Mutating a minibinder against L-threonylcarbamoyladenylate synthase

The target was L-threonylcarbamoyladenylate synthase from a Candidatus Woesearchaeota archaeon, possibly a single domain of it.

Target sequence: MRCTKENLLEDENLQDLLCENVFIYPTDTIYGLGCDATNDVLVKKIREIKERDERPFSIIAPSKEWIREHCIIPDEGEEWLARLPGPFTLILKLKKPELAAVTTGIGTIGVRIPHNWFSAIVADLGFPVVTTSVNRSGEPHMTSLADLPPRIERQVALVIDDGPLLGRPSTIVRLDLDEVEIISR

Starting minibinder sequence: QYDYPDLVAIFRKEVEEIIKNMSPEKAKKARKIFRKFAWAVYFAYPDKKFSDEEVLELLEELLKKIKQ

Modelled complex:
Amino acid sequence: MRCTKENLLEDENLQDLLCENVFIYPTDTIYGLGCDATNDVLVKKIREIKERDERPFSIIAPSKEWIREHCIIPDEGEEWLARLPGPFTLILKLKKPELAAVTTGIGTIGVRIPHNWFSAIVADLGFPVVTTSVNRSGEPHMTSLADLPPRIERQVALVIDDGPLLGRPSTIVRLDLDEVEIISR
Amino acid sequence: QYDYPDLVAIFRKEVEEIIKNMSPEKAKKARKIFRKFAWAVYFAYPDKKFSDEEVLELLEELLKKIKQ
């Protein structure tokens, strides 16, 4: 099923779909493929859609409070946290082993709060949302509904259409190492 | 001082305290009231930063709606 921003904001039934399903959503950079990051069954479904992509996924955090509660924030990380919302993925160490389906068990996680209206939906949901590009591994990412492969669309419950998204992937900021490393993409 | 996600995190914490003594059906209704209220705030003020006083006023309004 496809919907607009206005449809989603005004219809609680559409919002309820996000809690138990895989969906496609807009960010401040590109479209994402996501689900509740704490739901291992849904995370596994995303990996199957992407043809068993075994790399770690990132998440959209529901708030900066969530990030502080779950992640080790080094001194230099506070400046970067203050820049959220924004087009950054912060790579942080987790305080405890969790979200293993997302992280592949590696003890670090990429976290975002995009500067985009969908971050407000994630805040309302109150759980972290998986974020990965809408494509099979090795294929171009989705820039609009015209680029959405039917095979992928049939496997998601909701496609949130916000028109063309022609941005670049977010900048990666590694805060899990002894020195801050910034990777533009 | 509070952007929308941090304001919603405060609201969620208070709402979850109230609903833990509710039946599952009442808890579900309260969460829907919370989401609808939070969306109304975002729709009216998408980029606003809220003061402590504004957060408390909005929270009081939310909790009144849940208790109705």

Every structure and effect described here was computed rather than measured.

With Y42D, the binder was predicted to bind the target less tightly than the starting design. Tyr42, in the binder's second helix, had rested against the target's Trp117 and Ala120, whereas the mutant could not be placed on the target with confidence. A short, charged aspartate is probably a poor substitute for an aromatic ring on such a nonpolar patch.

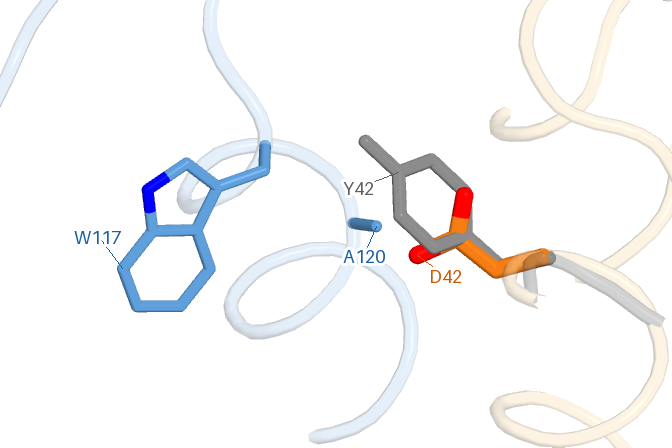
Y42D laid onto the earlier design's pose, with the old side chain in gray, the new one in orange and the target's Trp117 and Ala120 in blue. These views use one predicted model apiece and draw its polar contacts as dashes; the discussion ignores those that don't recur across predictions.

I'd call D47Y neutral for predicted binding. Asp47, in a binder loop, only grazed the target's His115. Tyrosine also reached Asn116 and Trp117, but all of its contacts were slight, which may be why the extra bulk earned nothing. The starting design remained the running best.

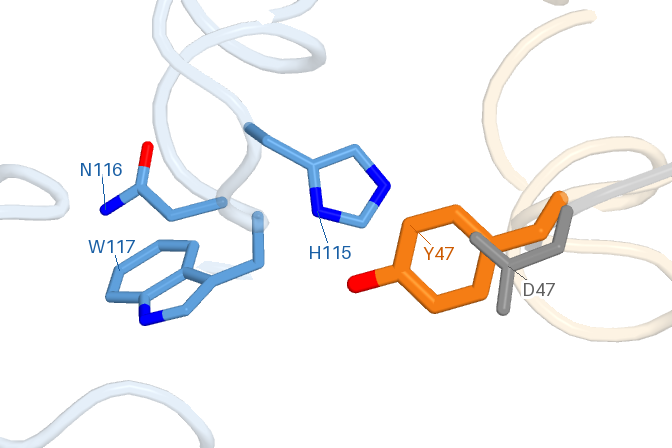
D47Y beside the target's His115, Asn116 and Trp117.

The predicted affinity of the A9N mutant, set against the running best, came out about even. In the binder's first helix, alanine and asparagine alike just brushed the target's Ser63 and Glu65. A salt bridge appeared between the binder's Lys13 and the target's Glu69 without evident benefit, and the mutation was not kept.

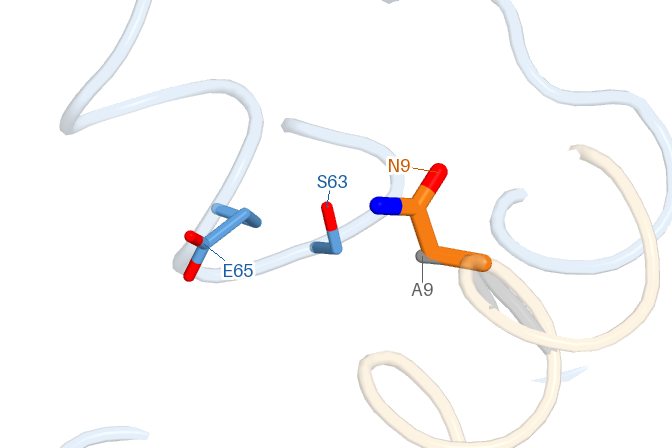
A9N beside the target's Ser63 and Glu65.

D3Q/Y4F appeared, in the prediction, to impair binding. The binder's loop residue Asp3 had lightly touched the target's Lys64 and Pro85, while Tyr4, in the first helix, had packed against Ala120 and hydrogen bonded to Asp124. The mutant had no reliable pose. Removing either the negative charge or the tyrosine hydroxyl could have been responsible.

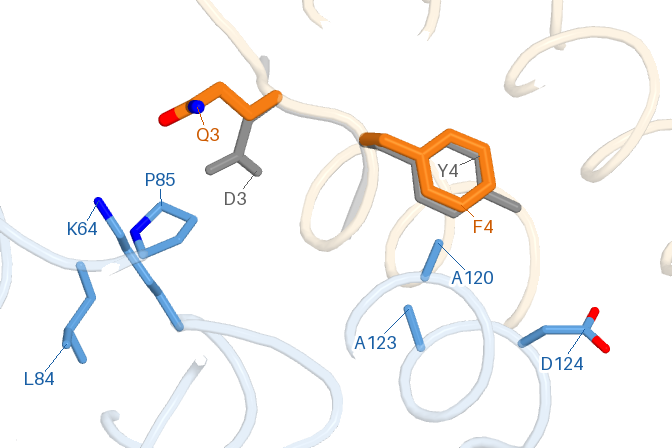
D3Q/Y4F with the target's Lys64, Leu84, Pro85, Ala120, Ala123 and Asp124.

With D6P/Y42W, the binder was expected to hold the target less tightly. Asp6, in the binder's first helix, had hydrogen bonded to the backbone of the target's Lys64, and Tyr42 had covered Trp117 and Ala120. No trustworthy pose emerged. Proline cannot reproduce aspartate's side-chain hydrogen bond and tryptophan needs more room than tyrosine, so both were plausible culprits.

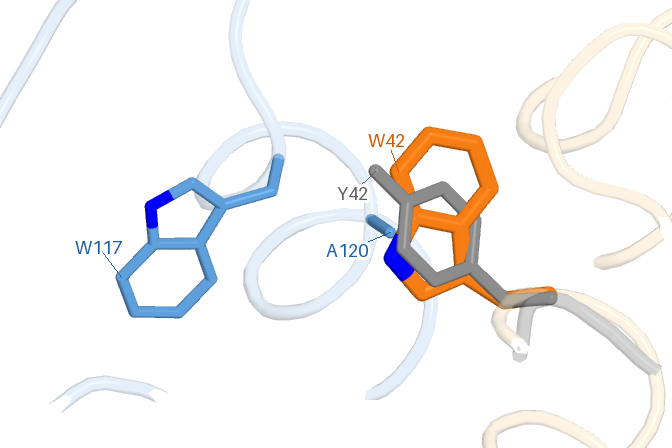
Y42W laid onto the earlier design's pose, near the target's Trp117 and Ala120.

I'd call D6F a loser for predicted binding. Here the binder's Asp6 changed alone, and again the placement on the target became uncertain. Phenylalanine has no polar group to offer the backbone of the target's Lys64, which suggested that this spot suited a small hydrogen bond acceptor.

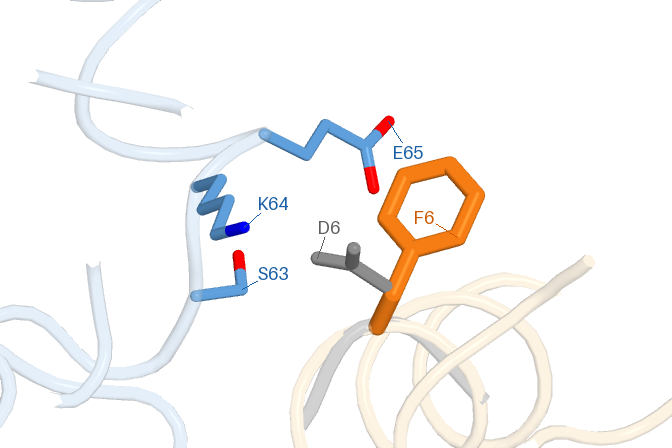
D6F laid onto the earlier design's pose, near the target's Ser63, Lys64 and Glu65.

The computed affinity of the F34K mutant came out ahead of the running best. Phe34, in the binder's second helix, had hardly reached the target's Asp124, but lysine formed a salt bridge with it. The binder's Arg35 gained a salt bridge to the same aspartate, Val8 packed against it, and Arg12 met the target's Leu125. Meanwhile the binder lost the hydrogen bonds from Tyr4 to Asp124 and from Arg12 to the Ala123 backbone, as well as Pro5's contact with Ser63. Positive charge around the acidic Asp124 likely outweighed those losses. F34K became the running best.

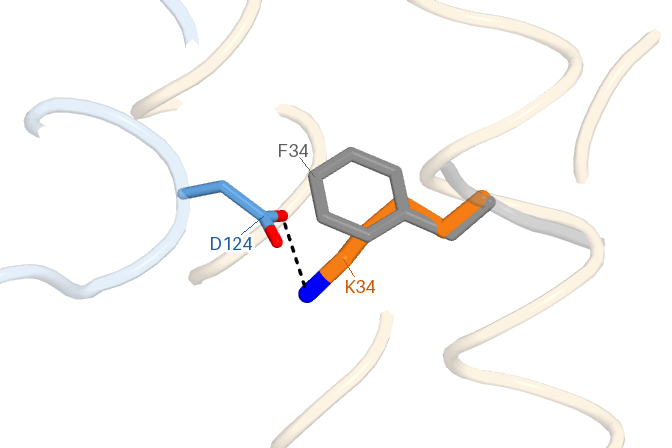
F34K at the target's Asp124, with the old binder laid onto the new pose.

P5L/D6N was predicted to impair binding. Pro5, in the binder's first helix, had sat against the target's Pro85 and Ile113, whereas leucine only skimmed those two, Ser119 and Ala123. Asn6 made no lasting contact in place of Asp6's bond to the Lys64 backbone, and the binder's Asp3 left Pro85. The two effects could not be separated, though this was another setback involving the loss of Asp6.

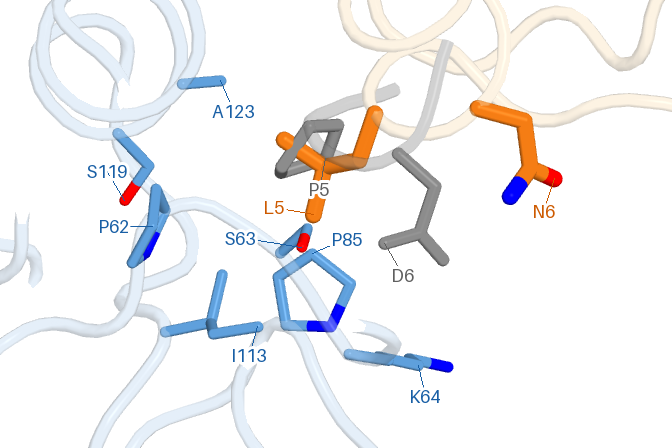
P5L/D6N with the target's Pro62, Ser63, Lys64, Pro85, Ile113, Ser119 and Ala123.

With D47S, the binder was modelled as binding about as tightly as the running best. The binder's Asp47 had by then acquired a hydrogen bond to the target's His115, and serine kept no stable contact. That bond therefore seemed to contribute little. The mutation was not carried forward.

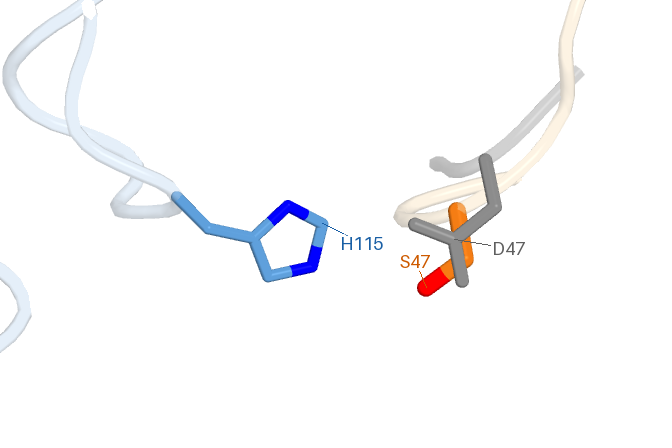
D47S near the target's His115.

I'd count V8E a loss for predicted binding. Val8, in the binder's first helix, lay against the target's Ala123 and Asp124. Glutamate kept both contacts but brought its negative charge close to Asp124. The binder's Trp39 gained packing on Gln15 and Asp124, and Tyr42 on Ala120, while Arg12 left Leu125. A longer side chain may have fitted less well here, with repulsion adding to the cost.

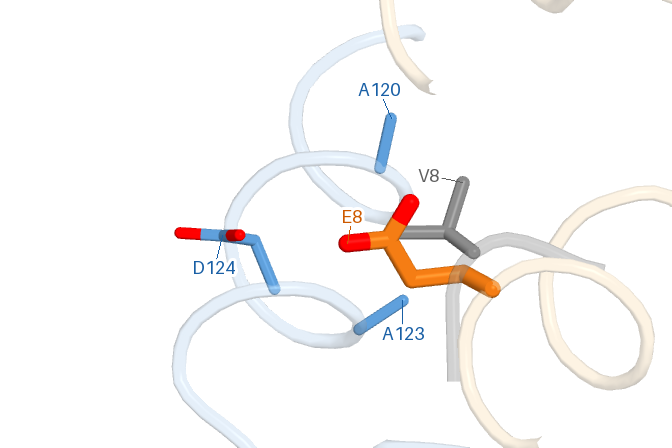
V8E with the target's Ala120, Ala123 and Asp124.

The predicted affinity of the P5Y mutant came out far ahead of the running best. Where the binder's proline had packed against the target's Pro85 and Ile113, tyrosine also engaged Ser63, Ser119 and Ala123. A broad ring with a polar tip probably suited this mixture of nonpolar residues and serines. Elsewhere in the binder, Lys32 gained a salt bridge to the target's Glu12, Trp39 met Gln15, and Arg12 moved its hydrogen bond from the backbone of Asp124 to that of Ala123. Asp3 lost its packing on Pro85, as did Val8 on Asp124. P5Y joined F34K in the running best.

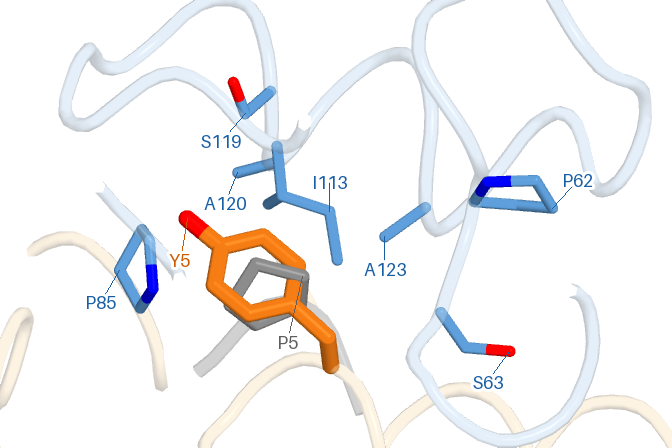
P5Y with the target's Pro62, Ser63, Pro85, Ile113, Ser119, Ala120 and Ala123.

D47Y, tried again on this background, was computed to impair binding severely. Tyrosine packed against the target's His115 instead of hydrogen bonding to it. The binder's Arg35 gained packing on Gln15, but Arg12 lost its bond to the Ala123 backbone and Phe43 left Trp117. Since serine and tyrosine had both been tolerated earlier, the contacts did not fully explain the drop. A mutation that is harmless in one design can be costly in the next.

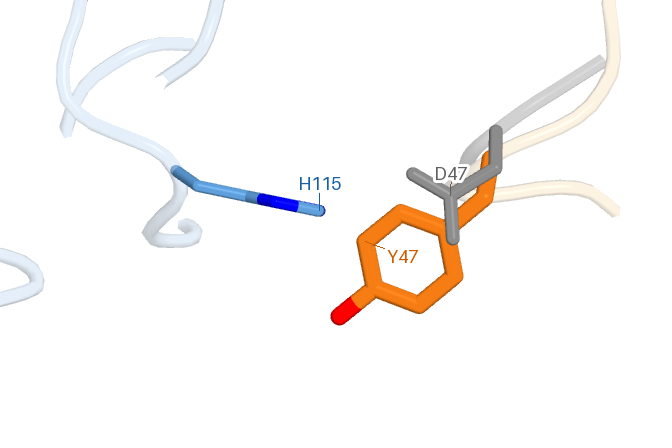
D47Y beside the target's His115.

With V8M, the binder was predicted to bind less tightly. Methionine rested on the target's Ala123 just as the binder's valine had, so the contacts offered no explanation. Taken with V8E, the result hinted that length mattered at this position even without a charge.

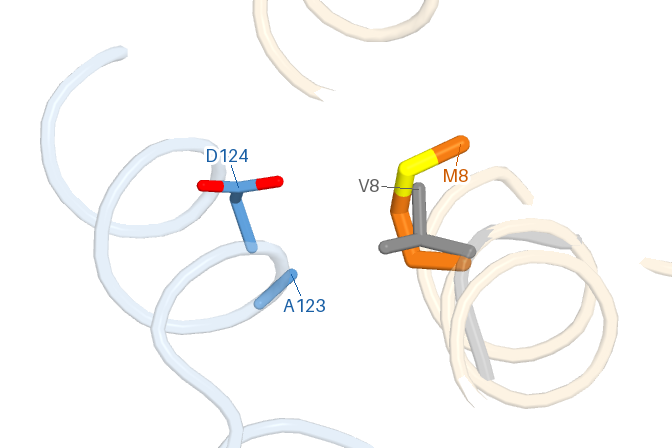
V8M with the target's Ala123 and Asp124.

I'd call D3L a heavy loser for predicted binding. In the running best, the binder's Asp3 formed a salt bridge with the target's Lys64, and leucine exchanged this for packing on Pro85. The binder's Val8 and Arg12 settled against Asp124, but Tyr5 left Ser63, Trp39 left Gln15, and Arg12 lost its bond to the Ala123 backbone. The charge pair may have helped position the first helix, a reading also compatible with D3Q/Y4F.

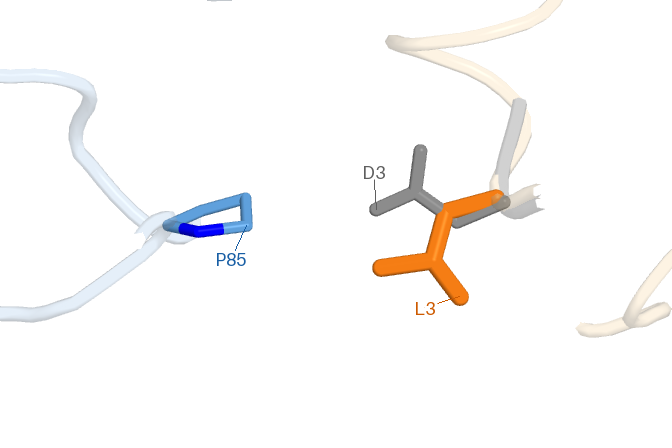
D3L near the target's Pro85, with the old binder laid onto the new pose.

The modelled affinity of the R35N mutant fell far behind the running best. From the binder's second helix, Arg35 had hydrogen bonded to the target's Gln15 while packing against Asp124 and forming a salt bridge with it. The mutant yielded no dependable pose. Asparagine is short and neutral, so it presumably could neither span these residues nor complement the acid.

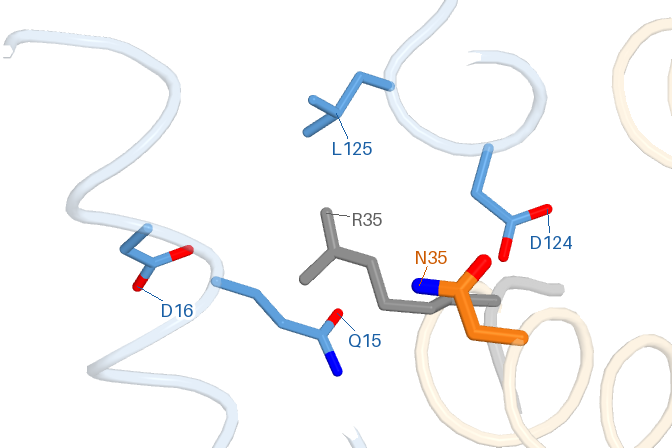
R35N with the target's Gln15, Asp16, Asp124 and Leu125.

K32R/W39L was predicted to improve binding. Both positions lay in the binder's second helix. Lys32 had packed and formed a salt bridge with the target's Glu12, and arginine kept both while adding a salt bridge to Asp16 and a hydrogen bond to Asn13, as its branched, charged head allows. Trp39 had lain against Leu9, Gln15 and Ile121, whereas the smaller leucine sat on Ala120 and Ile121. The binder's Val8 regained Asp124 and Arg35 packed on Gln15, while Tyr5 left Ala123. Neither mutation was tried alone, so the credit belonged to the pair, and both were kept.

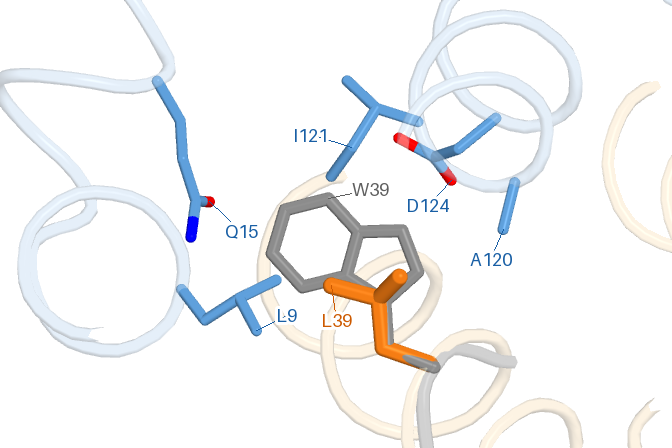
W39L with the target's Leu9, Gln15, Ala120, Ile121 and Asp124.

The best design overall carried P5Y/K32R/F34K/W39L. It had a confidently modelled interface and was predicted to bind far better than the start.

Final sequence: QYDYYDLVAIFRKEVEEIIKNMSPEKAKKARRIKRKFALAVYFAYPDKKFSDEEVLELLEELLKKIKQ

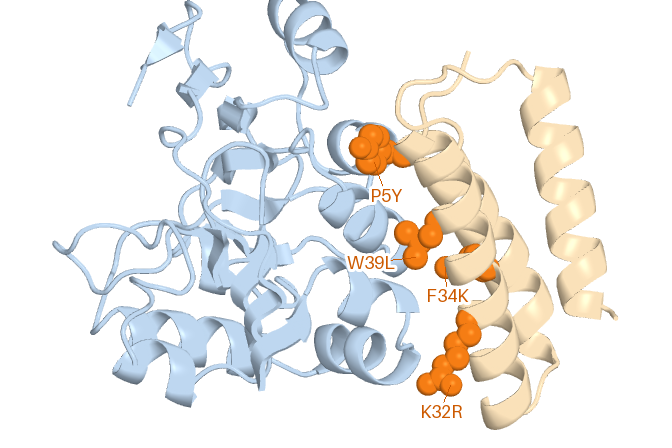
The final complex, with the target in pale blue, the binder in pale orange and the side chains that differ from the start as orange spheres.

For this target, the predictions favored long, positive side chains on the binder's second helix: Lys34 and Arg35 at the target's Asp124, and Arg32, introduced together with Leu39, at Glu12 and Asp16. They favored nonpolar cover for the target's Trp117, Ala120 and Ile121, supplied chiefly by the binder's Leu39, Tyr42 and Phe43. At the binder's N-terminal end, they favored a tyrosine at position 5 against the target's Ser63, Pro85, Ile113 and Ser119, aspartates at 3 and 6 for the side chain and backbone of Lys64, and a compact valine at 8 against Ala123.

They disfavored replacing either of those aspartates, lengthening binder residue 8 or making it acidic, putting asparagine at 35, and putting aspartate at 42. The changes tried at the marginal binder positions 9 and 47 brought no predicted gain, and tyrosine at 47 became a liability once Tyr5 and Lys34 were in place.